The target is an ATP-dependent DNA ligase from an unclassified Mesorhizobium, possibly just one domain of it.

Target sequence: MDIIGVLREAGKPPMVLMADKGRYMGGAFVTFKADKRQALWDRVQGKVGAPPPKGMAKQKAEWLKPGLVGRVKFLKGEETLRHASLKDFREK

Starting nanobody, numbered sequentially rather than by an antibody scheme: QLQLVESGGGLVQAGGSMRLSCAASRNIDDYLMGWHRQAPGKQRELVAKIRGGRTSYADSVKGRFTISRDNTKNTVYLQMNSLKVEDTAVYYCAALVIFIGVFYWGQGTQVTVSS

Predicted starting complex, target first:
């Protein structure tokens, strides 16, 4: 899935916003150890500055340019991401 | 809450030099600090970043721009040399707080390079 944004809500871990083939799928929490989290943020820093995706202008987030992808774990039977965690990431 | 204030922008002729400053309202030792720019009609882009002693630059500015910081003053600098008209943009200081994954942005400073 594509990582298209990052946000943080108070009292919760940081979240990456995920899309699949242009469709918004939901958020995944970032619970990585410090070194892997640092590597993610280094990649994110270079991709900020994209406009909000169509229909998401009211969603508060740092929107990301294309090229960062991540793997998420779904709960069985879910159509969208709920209680998901980011398991890995890479640049295309 | 972290506040960032940029200064040092203005009008400069092509081939000239300019130094931007970004003053932070608190200690920045543990932050990913960077300079971004947004030219008219373009998306904001990362120009330079610094964490600890490590620096990185966009290809379009390598060899011309230098990012540095003074931790005793909580200030990040961008030295811009051999300026080109295409360097014309609003320049923003940014801090990424690693543990919370949130960017803090300055209000920006205009740099205009005339031919």
């Amino acid at each position: 899935m594509d990582i298209i944004g990052v946000l943080r809500e108070a009292g919760k871990p940081p979240m990456v916003l995920m899309a699949d083939k242009g469709r918004y799928m939901g958020g995944a929490f970032v619970t990585f150890k410090a070194d892997k989290r640092q590597a993610l943020w280094d990649r994110v820093q270079g991709k900020v500055g994209a406009p909000p995706p169509k229909g998401m202008a009211k969603q508060k987030a740092e929107w990301l340019k294309p090229g960062l992808v991540g793997r998420v774990k779904f709960l069985k039977g879910e159509e969208t991401l709920r209680h998901a965690s980011l398991k890995d990431f890479r640049e295309k | 809450q972290l506040q960032l204030v940029e200064s040092g922008g203005g009008l400069v002729q092509a081939g000239g030099s300019m130094r931007l400053s970004c003053a932070a309202s608190r200690n920045i030792d543990d932050y990913l600090m960077g300079w971004h720019r947004q030219a008219p009609g373009k998306q904001r882009e990362l120009v330079a970043k610094i964490r600890g002693g490590r620096t990185s630059y966009a290809d379009s500015v390598k060899g011309r721009f230098t990012i540095s910081r003074d931790n005793t003053k909580n200030t990040v600098y961008l030295q811009m040399n051999s300026l080109k008209v295409e360097d014309t943009a609003v320049y923003y200081c940014a801090a990424l707080v690693i543990f919370i994954g949130v960017f803090y942005w300055g209000q920006g400073t205009q740099v205009t390079v005339s031919s």

Every structure and binding effect described here is computed, and none is measured.

## Design 1

Q: What happens when the starting nanobody, our first parent, takes G34A in CDR1 and F103L in CDR3?

A: The pair is predicted to diminish binding. In the parent, Gly34 only grazes target Gln45, while Phe103 rests against target Val44, Gln45, Val48 and Glu62. Leucine may cover that patch less well than a broad ring, but the variant cannot be placed reliably, so its contacts are unknown.

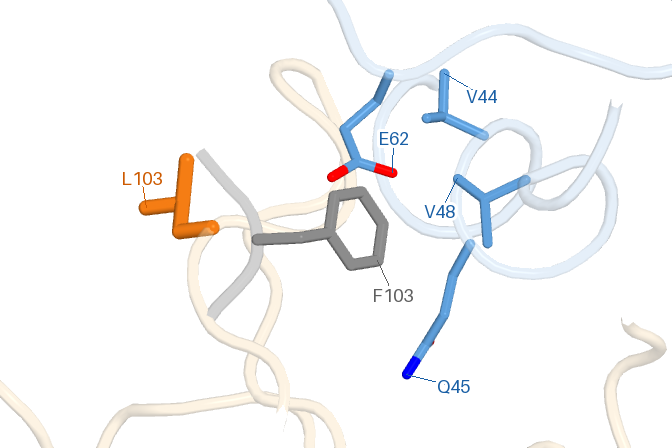
F103L is laid onto the parent's pose beside target Val44, Gln45, Val48 and Glu62, with the old side chain gray, the new one orange and target residues blue. Each close-up shows one of several predicted models, with close polar atoms joined by dashes; the text follows the consensus of the predictions, so the two can differ.

## Design 2

Q: Suppose CDR1 gains a ring through L32F while CDR3 gives one up through F103I?

A: Predicted affinity is lower, and no dependable binding arrangement emerges. The parent's Leu32 lies against target Trp41, so two nonpolar side chains at the interface change at once, and either could be responsible.

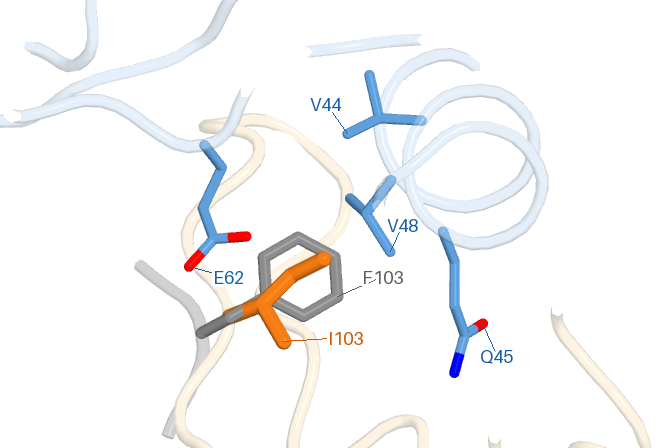
F103I is overlaid on the parent's pose near target Val44, Gln45, Val48 and Glu62.

## Design 3

Q: What about K49M in CDR2 with I98Q in CDR3?

A: This is predicted to be harmful. The parent's Lys49 hydrogen-bonds to the backbone of target Asp42 and touches Gln45. Its Ile98 meets target Gln38 and Trp41, with a backbone hydrogen bond to the latter. Methionine cannot donate lysine's bond, and glutamine makes a nonpolar contact polar. Either might matter, though the variant's placement is uncertain.

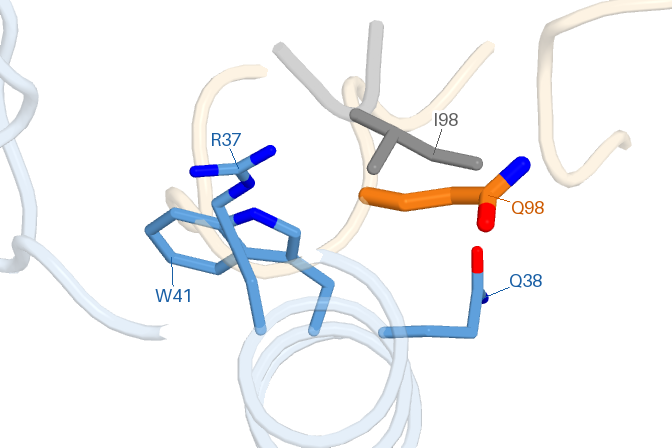
I98Q is superimposed on the parent's pose by target Arg37, Gln38 and Trp41.

## Design 4

Q: How does the nanobody respond to L32H plus G101M in CDR3?

A: The combination is predicted to be neutral, so the parent stays. His32 trades leucine's contact with target Trp41 for a hydrogen bond to Gln38, while binder Arg51 loses its own bond to that residue. Gly101 only skims target Pro14 and Trp41, whereas Met101 lies against both, plus Val30 and Arg37. The gains and losses may cancel.

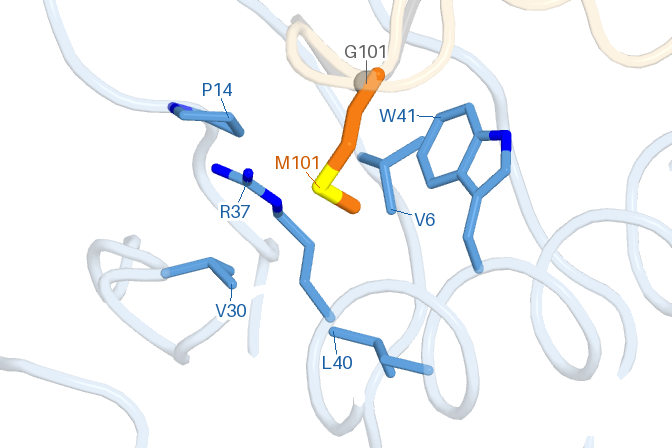
G101M appears among target Val6, Pro14, Val30, Arg37, Leu40 and Trp41.

## Design 5

Q: What follows from two uncharged polar replacements, L32Q and, in CDR2, R51S?

A: They are predicted to be deleterious. They replace the side chains that touch target Trp41 and hydrogen-bond to target Gln38, respectively. Serine is probably too short to stand in for arginine, but there is no reliable model of the complex to check.

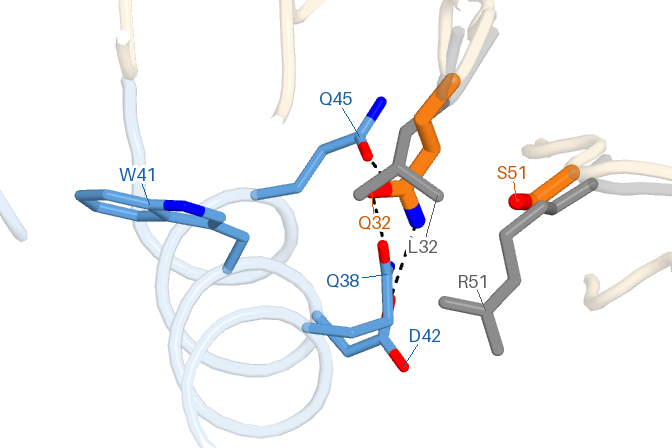
L32Q and R51S are shown with target Gln38, Trp41, Asp42 and Gln45.

## Design 6

Q: And two aromatic replacements, R51F and, in CDR3, I100F?

A: Binding is predicted to diminish. Phenylalanine cannot make Arg51's hydrogen bond to target Gln38, and it adds bulk where Ile100 leans on target Arg8. Where the new rings settle is unclear, so neither can be singled out.

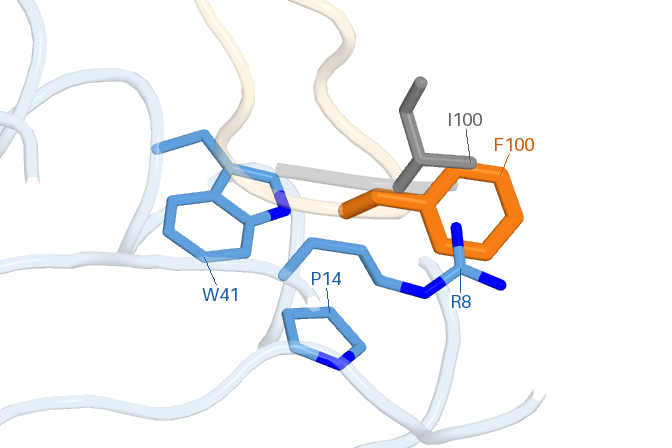
I100F is laid onto the parent's pose near target Arg8, Pro14 and Trp41.

## Design 7

Q: What does F103N do by itself?

A: It is predicted to be harmful. The variant has no trustworthy placement, but a single mutation ties the loss to position 103. Small, polar asparagine presumably suits target Val44 and Val48 poorly. A preference for the ring would also fit designs 1 and 2.

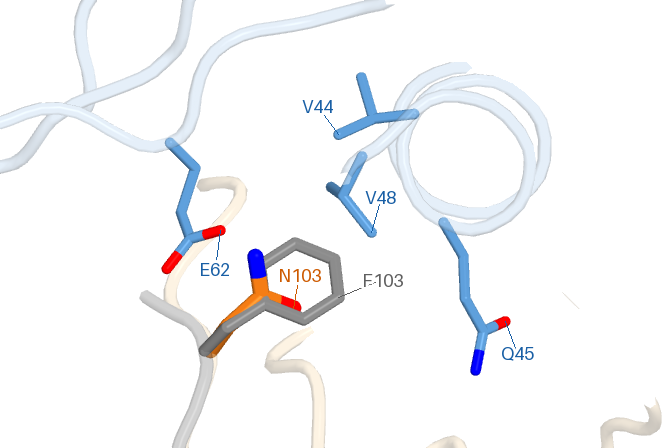
F103N is overlaid on the parent's pose beside target Val44, Gln45, Val48 and Glu62.

## Design 8

Q: What if both CDR3 isoleucines change, through I98M and I100N?

A: Predicted affinity is much higher, and this design becomes the parent. Met98 keeps the contact with target Gln38 and the backbone hydrogen bond to Trp41, though it no longer nestles against that tryptophan. Asn100 still meets target Arg8. Binder Phe99 gains a backbone hydrogen bond to target Arg37, and binder Leu96 picks up a contact with target Gln45 as Phe103 loses one. The loop may be seated better, but the credit belongs to the pair.

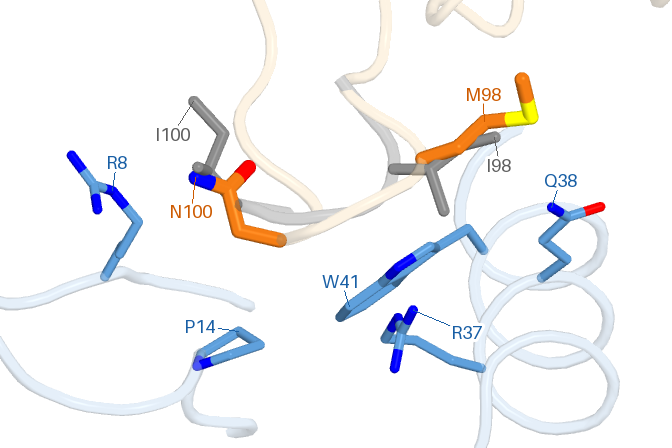
I98M and I100N appear with target Arg8, Pro14, Arg37, Gln38 and Trp41.

## Design 9

Q: On this new parent, what do you expect from N100I with G101F?

A: They are predicted to be strongly deleterious. In the parent, Asn100 touches target Arg8, and Gly101 lightly brushes target Val6 and Trp41. A rigid ring might crowd the loop, or restoring isoleucine might undo part of the previous gain. The modelled complex is too uncertain to decide.

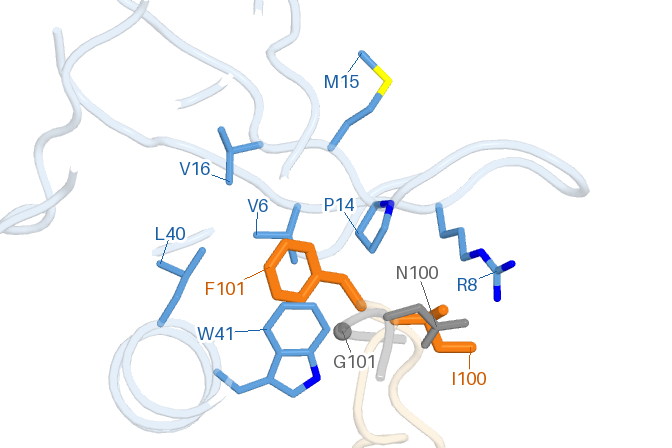
G101F and N100I are drawn with target residues including Val6, Arg8, Pro14 and Trp41.

## Design 10

Q: How does L32Y fare alongside the charge reversal R51E?

A: Predicted affinity is lower. In this parent, Arg51 forms a salt bridge with target Asp42. Glu51 instead puts a negative charge beside that aspartate, a likely source of repulsion. Leu32 touches target Trp41 and Asp42, whereas Tyr32 touches Gln38 and Trp41. Binder Lys49 exchanges its bond to the Asp42 backbone for a salt bridge, and Met98 loses contact with target Gln38.

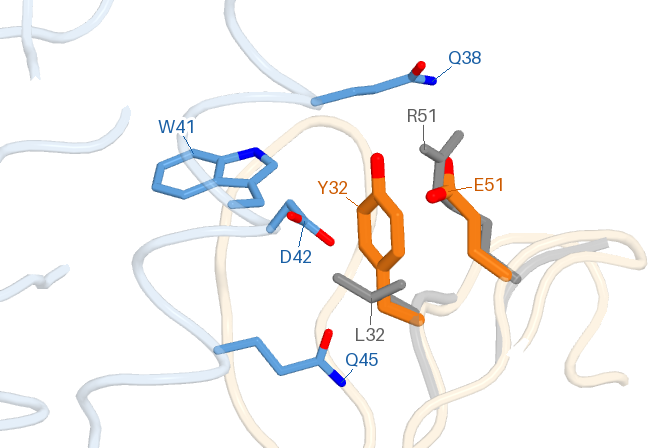
L32Y and R51E are shown near target Gln38, Trp41, Asp42 and Gln45.

## Design 11

Q: What comes of reversing a neighboring charge with K49D, together with V102L in CDR3?

A: The pair is predicted to diminish binding. Asp49 lacks lysine's hydrogen bond to the backbone of target Asp42 and scarcely reaches Gln45. Leu102 keeps valine's contact with target Arg8 and adds Ala10, while binder Met98 gains a backbone hydrogen bond to target Arg37. The losses at position 49 plausibly outweigh these additions.

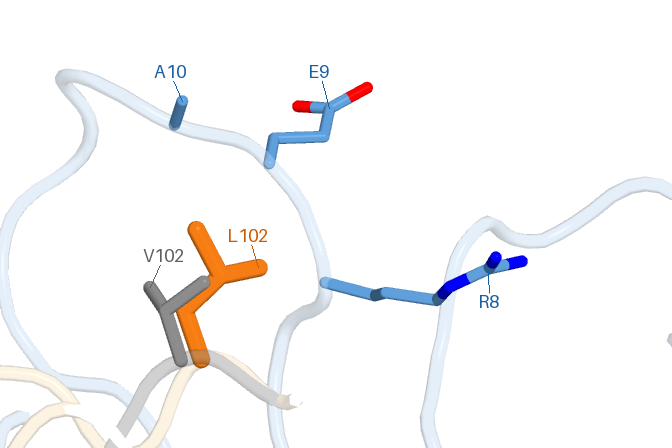
V102L appears beside target Arg8, Glu9 and Ala10.

## Design 12

Q: What is the effect of L32S alone?

A: It is predicted to boost binding greatly, and it is carried forward. Leu32 rests against target Trp41 and Asp42, whereas Ser32 hydrogen-bonds to target Gln45 through both backbone and side chain. Contacts also form from binder Arg44 to target Gly49, Met98 to Trp41, and Phe103 to Gln45, although Lys49 loses its bond to the Asp42 backbone. A small hydroxyl side chain seems to satisfy the glutamine while letting the surfaces fit more closely.

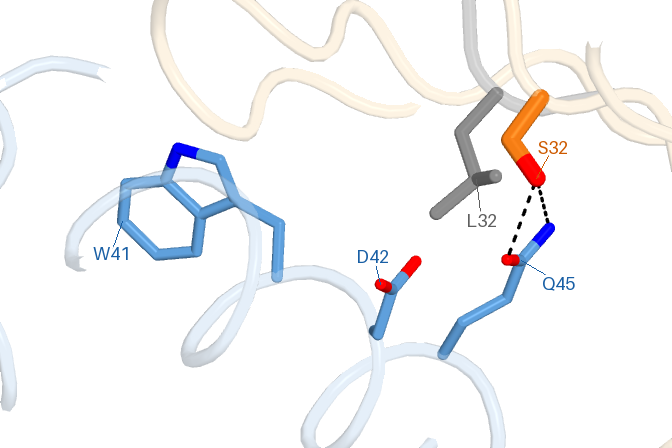
L32S is shown with target Trp41, Asp42 and Gln45.

## Design 13

Q: With Ser32 in the parent, what do F99D and G101L in CDR3 bring?

A: They are predicted to be very harmful. Phe99 makes a backbone hydrogen bond to target Arg37, which Asp99 hardly contacts. Leu101 lies against target Val6, Pro14 and Trp41, where glycine made little contact, but Ser32 loses its backbone bond to target Gln45. Added nonpolar contact apparently fails to repay the lost bonds, whichever mutation disturbs them.

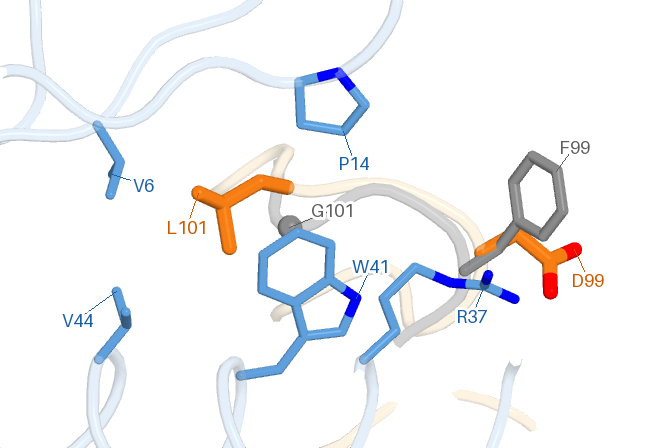
G101L and F99D are drawn among target Val6, Pro14, Arg37, Trp41 and Val44.

## Design 14

Q: Where do S32L and R51F take us?

A: Predicted affinity is far lower. Leu32 touches target Gln45 without serine's hydrogen bonds, and Phe51 gives up the salt bridge to target Asp42 for a glancing contact with Gln38. Binder Arg44, Leu96 and Trp105 also lose contacts. Since S32L reverses design 12, it could explain much of the drop, leaving the share due to R51F unknown.

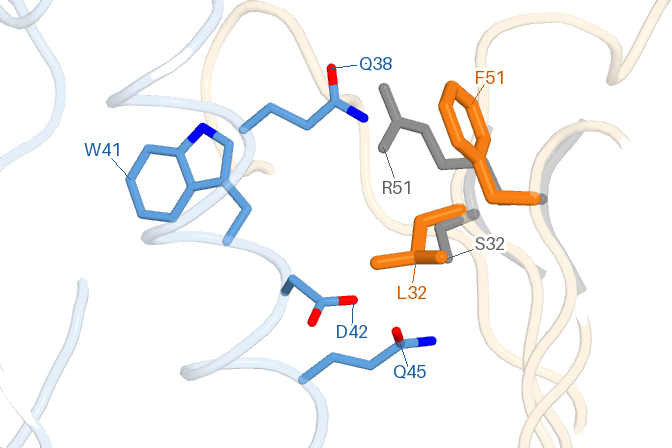
S32L and R51F appear beside target Gln38, Trp41, Asp42 and Gln45.

## Design 15

Q: How about V97D and N100Y, both in CDR3?

A: They are predicted to be beneficial, and the design becomes the parent. Asp97, like valine, only grazes target Trp41, and Tyr100 keeps asparagine's contact with target Arg8. Between them, binder Phe99 now rests against target Arg37 and gains a backbone hydrogen bond to Trp41. An aromatic ring can pair well with arginine, and the loop may also adjust, but neither mutation is tested alone.

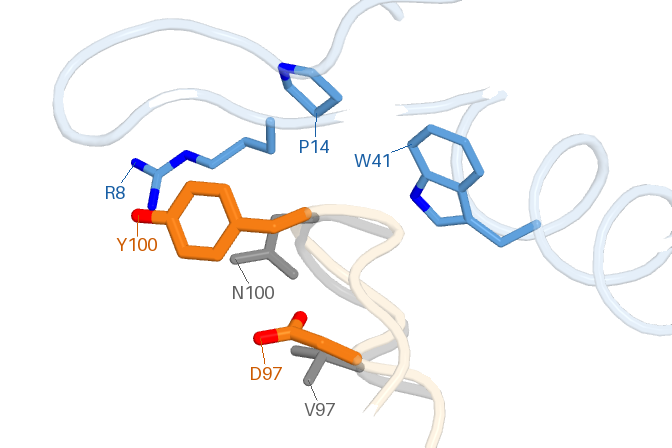
N100Y and V97D are shown with target Arg8, Pro14 and Trp41.

## Design 16

Q: What happens when position 97 changes again, through D97Y?

A: The mutation is predicted to be neutral, and the parent is kept. Tyr97 has no persistent target contact in place of aspartate's faint one, and Phe99 loses its backbone bond to target Trp41. Neither Asp97 nor that bond therefore seems essential.

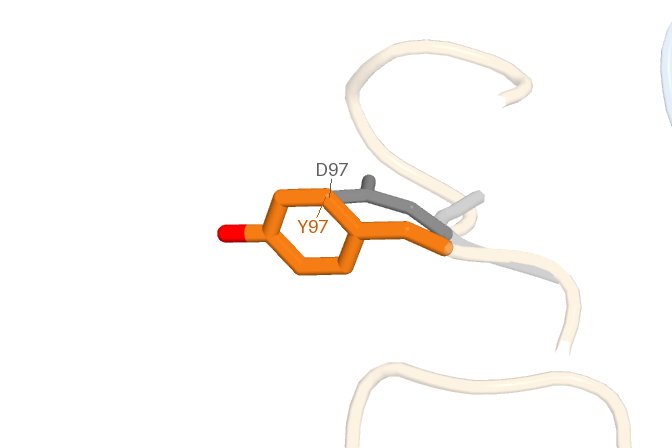
D97Y is shown with no target residue close enough to draw.

## What the target favors

The best design overall is design 15, with predicted affinity far higher than the start. Relative to the starting nanobody, it carries L32S, V97D, I98M and I100Y.

Final sequence: QLQLVESGGGLVQAGGSMRLSCAASRNIDDYSMGWHRQAPGKQRELVAKIRGGRTSYADSVKGRFTISRDNTKNTVYLQMNSLKVEDTAVYYCAALDMFYGVFYWGQGTQVTVSS

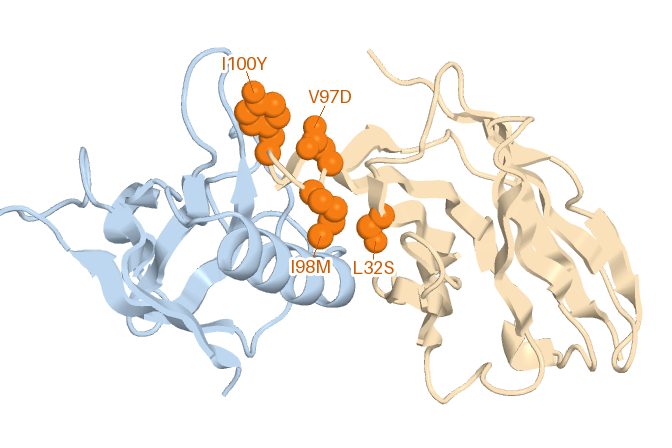
The final complex shows the target in pale blue and the binder in pale orange, with side chains that differ from the start as orange spheres.

The predictions favor a small hydrogen-bonding serine at binder position 32, facing target Gln45, and positive side chains at 49 and 51, both of which form salt bridges with target Asp42 in the final model. They also favor phenylalanine at 103 against target Val44 and Val48. Single mutations support the choices at 32 and 103, while the case for the charges rests on paired changes.

In CDR3, the favored arrangement has nonpolar Leu96, Met98 and Phe99 along the target helix bearing Arg37, Gln38, Trp41 and Gln45, held by backbone hydrogen bonds, with Tyr100 and Val102 against target Arg8. Position 97 accepts aspartate or tyrosine. Framework residues Gln43, Arg44, Leu46 and Trp105 extend the interface, though alternatives there are untested.

The predictions argue against removing or reversing the CDR2 positive charges, replacing Phe103 with a smaller side chain, or returning leucine to position 32. They also suggest caution with aspartate at 99 and bulk at 101: no design that enlarges Gly101 improves predicted binding, even when it touches more of the target.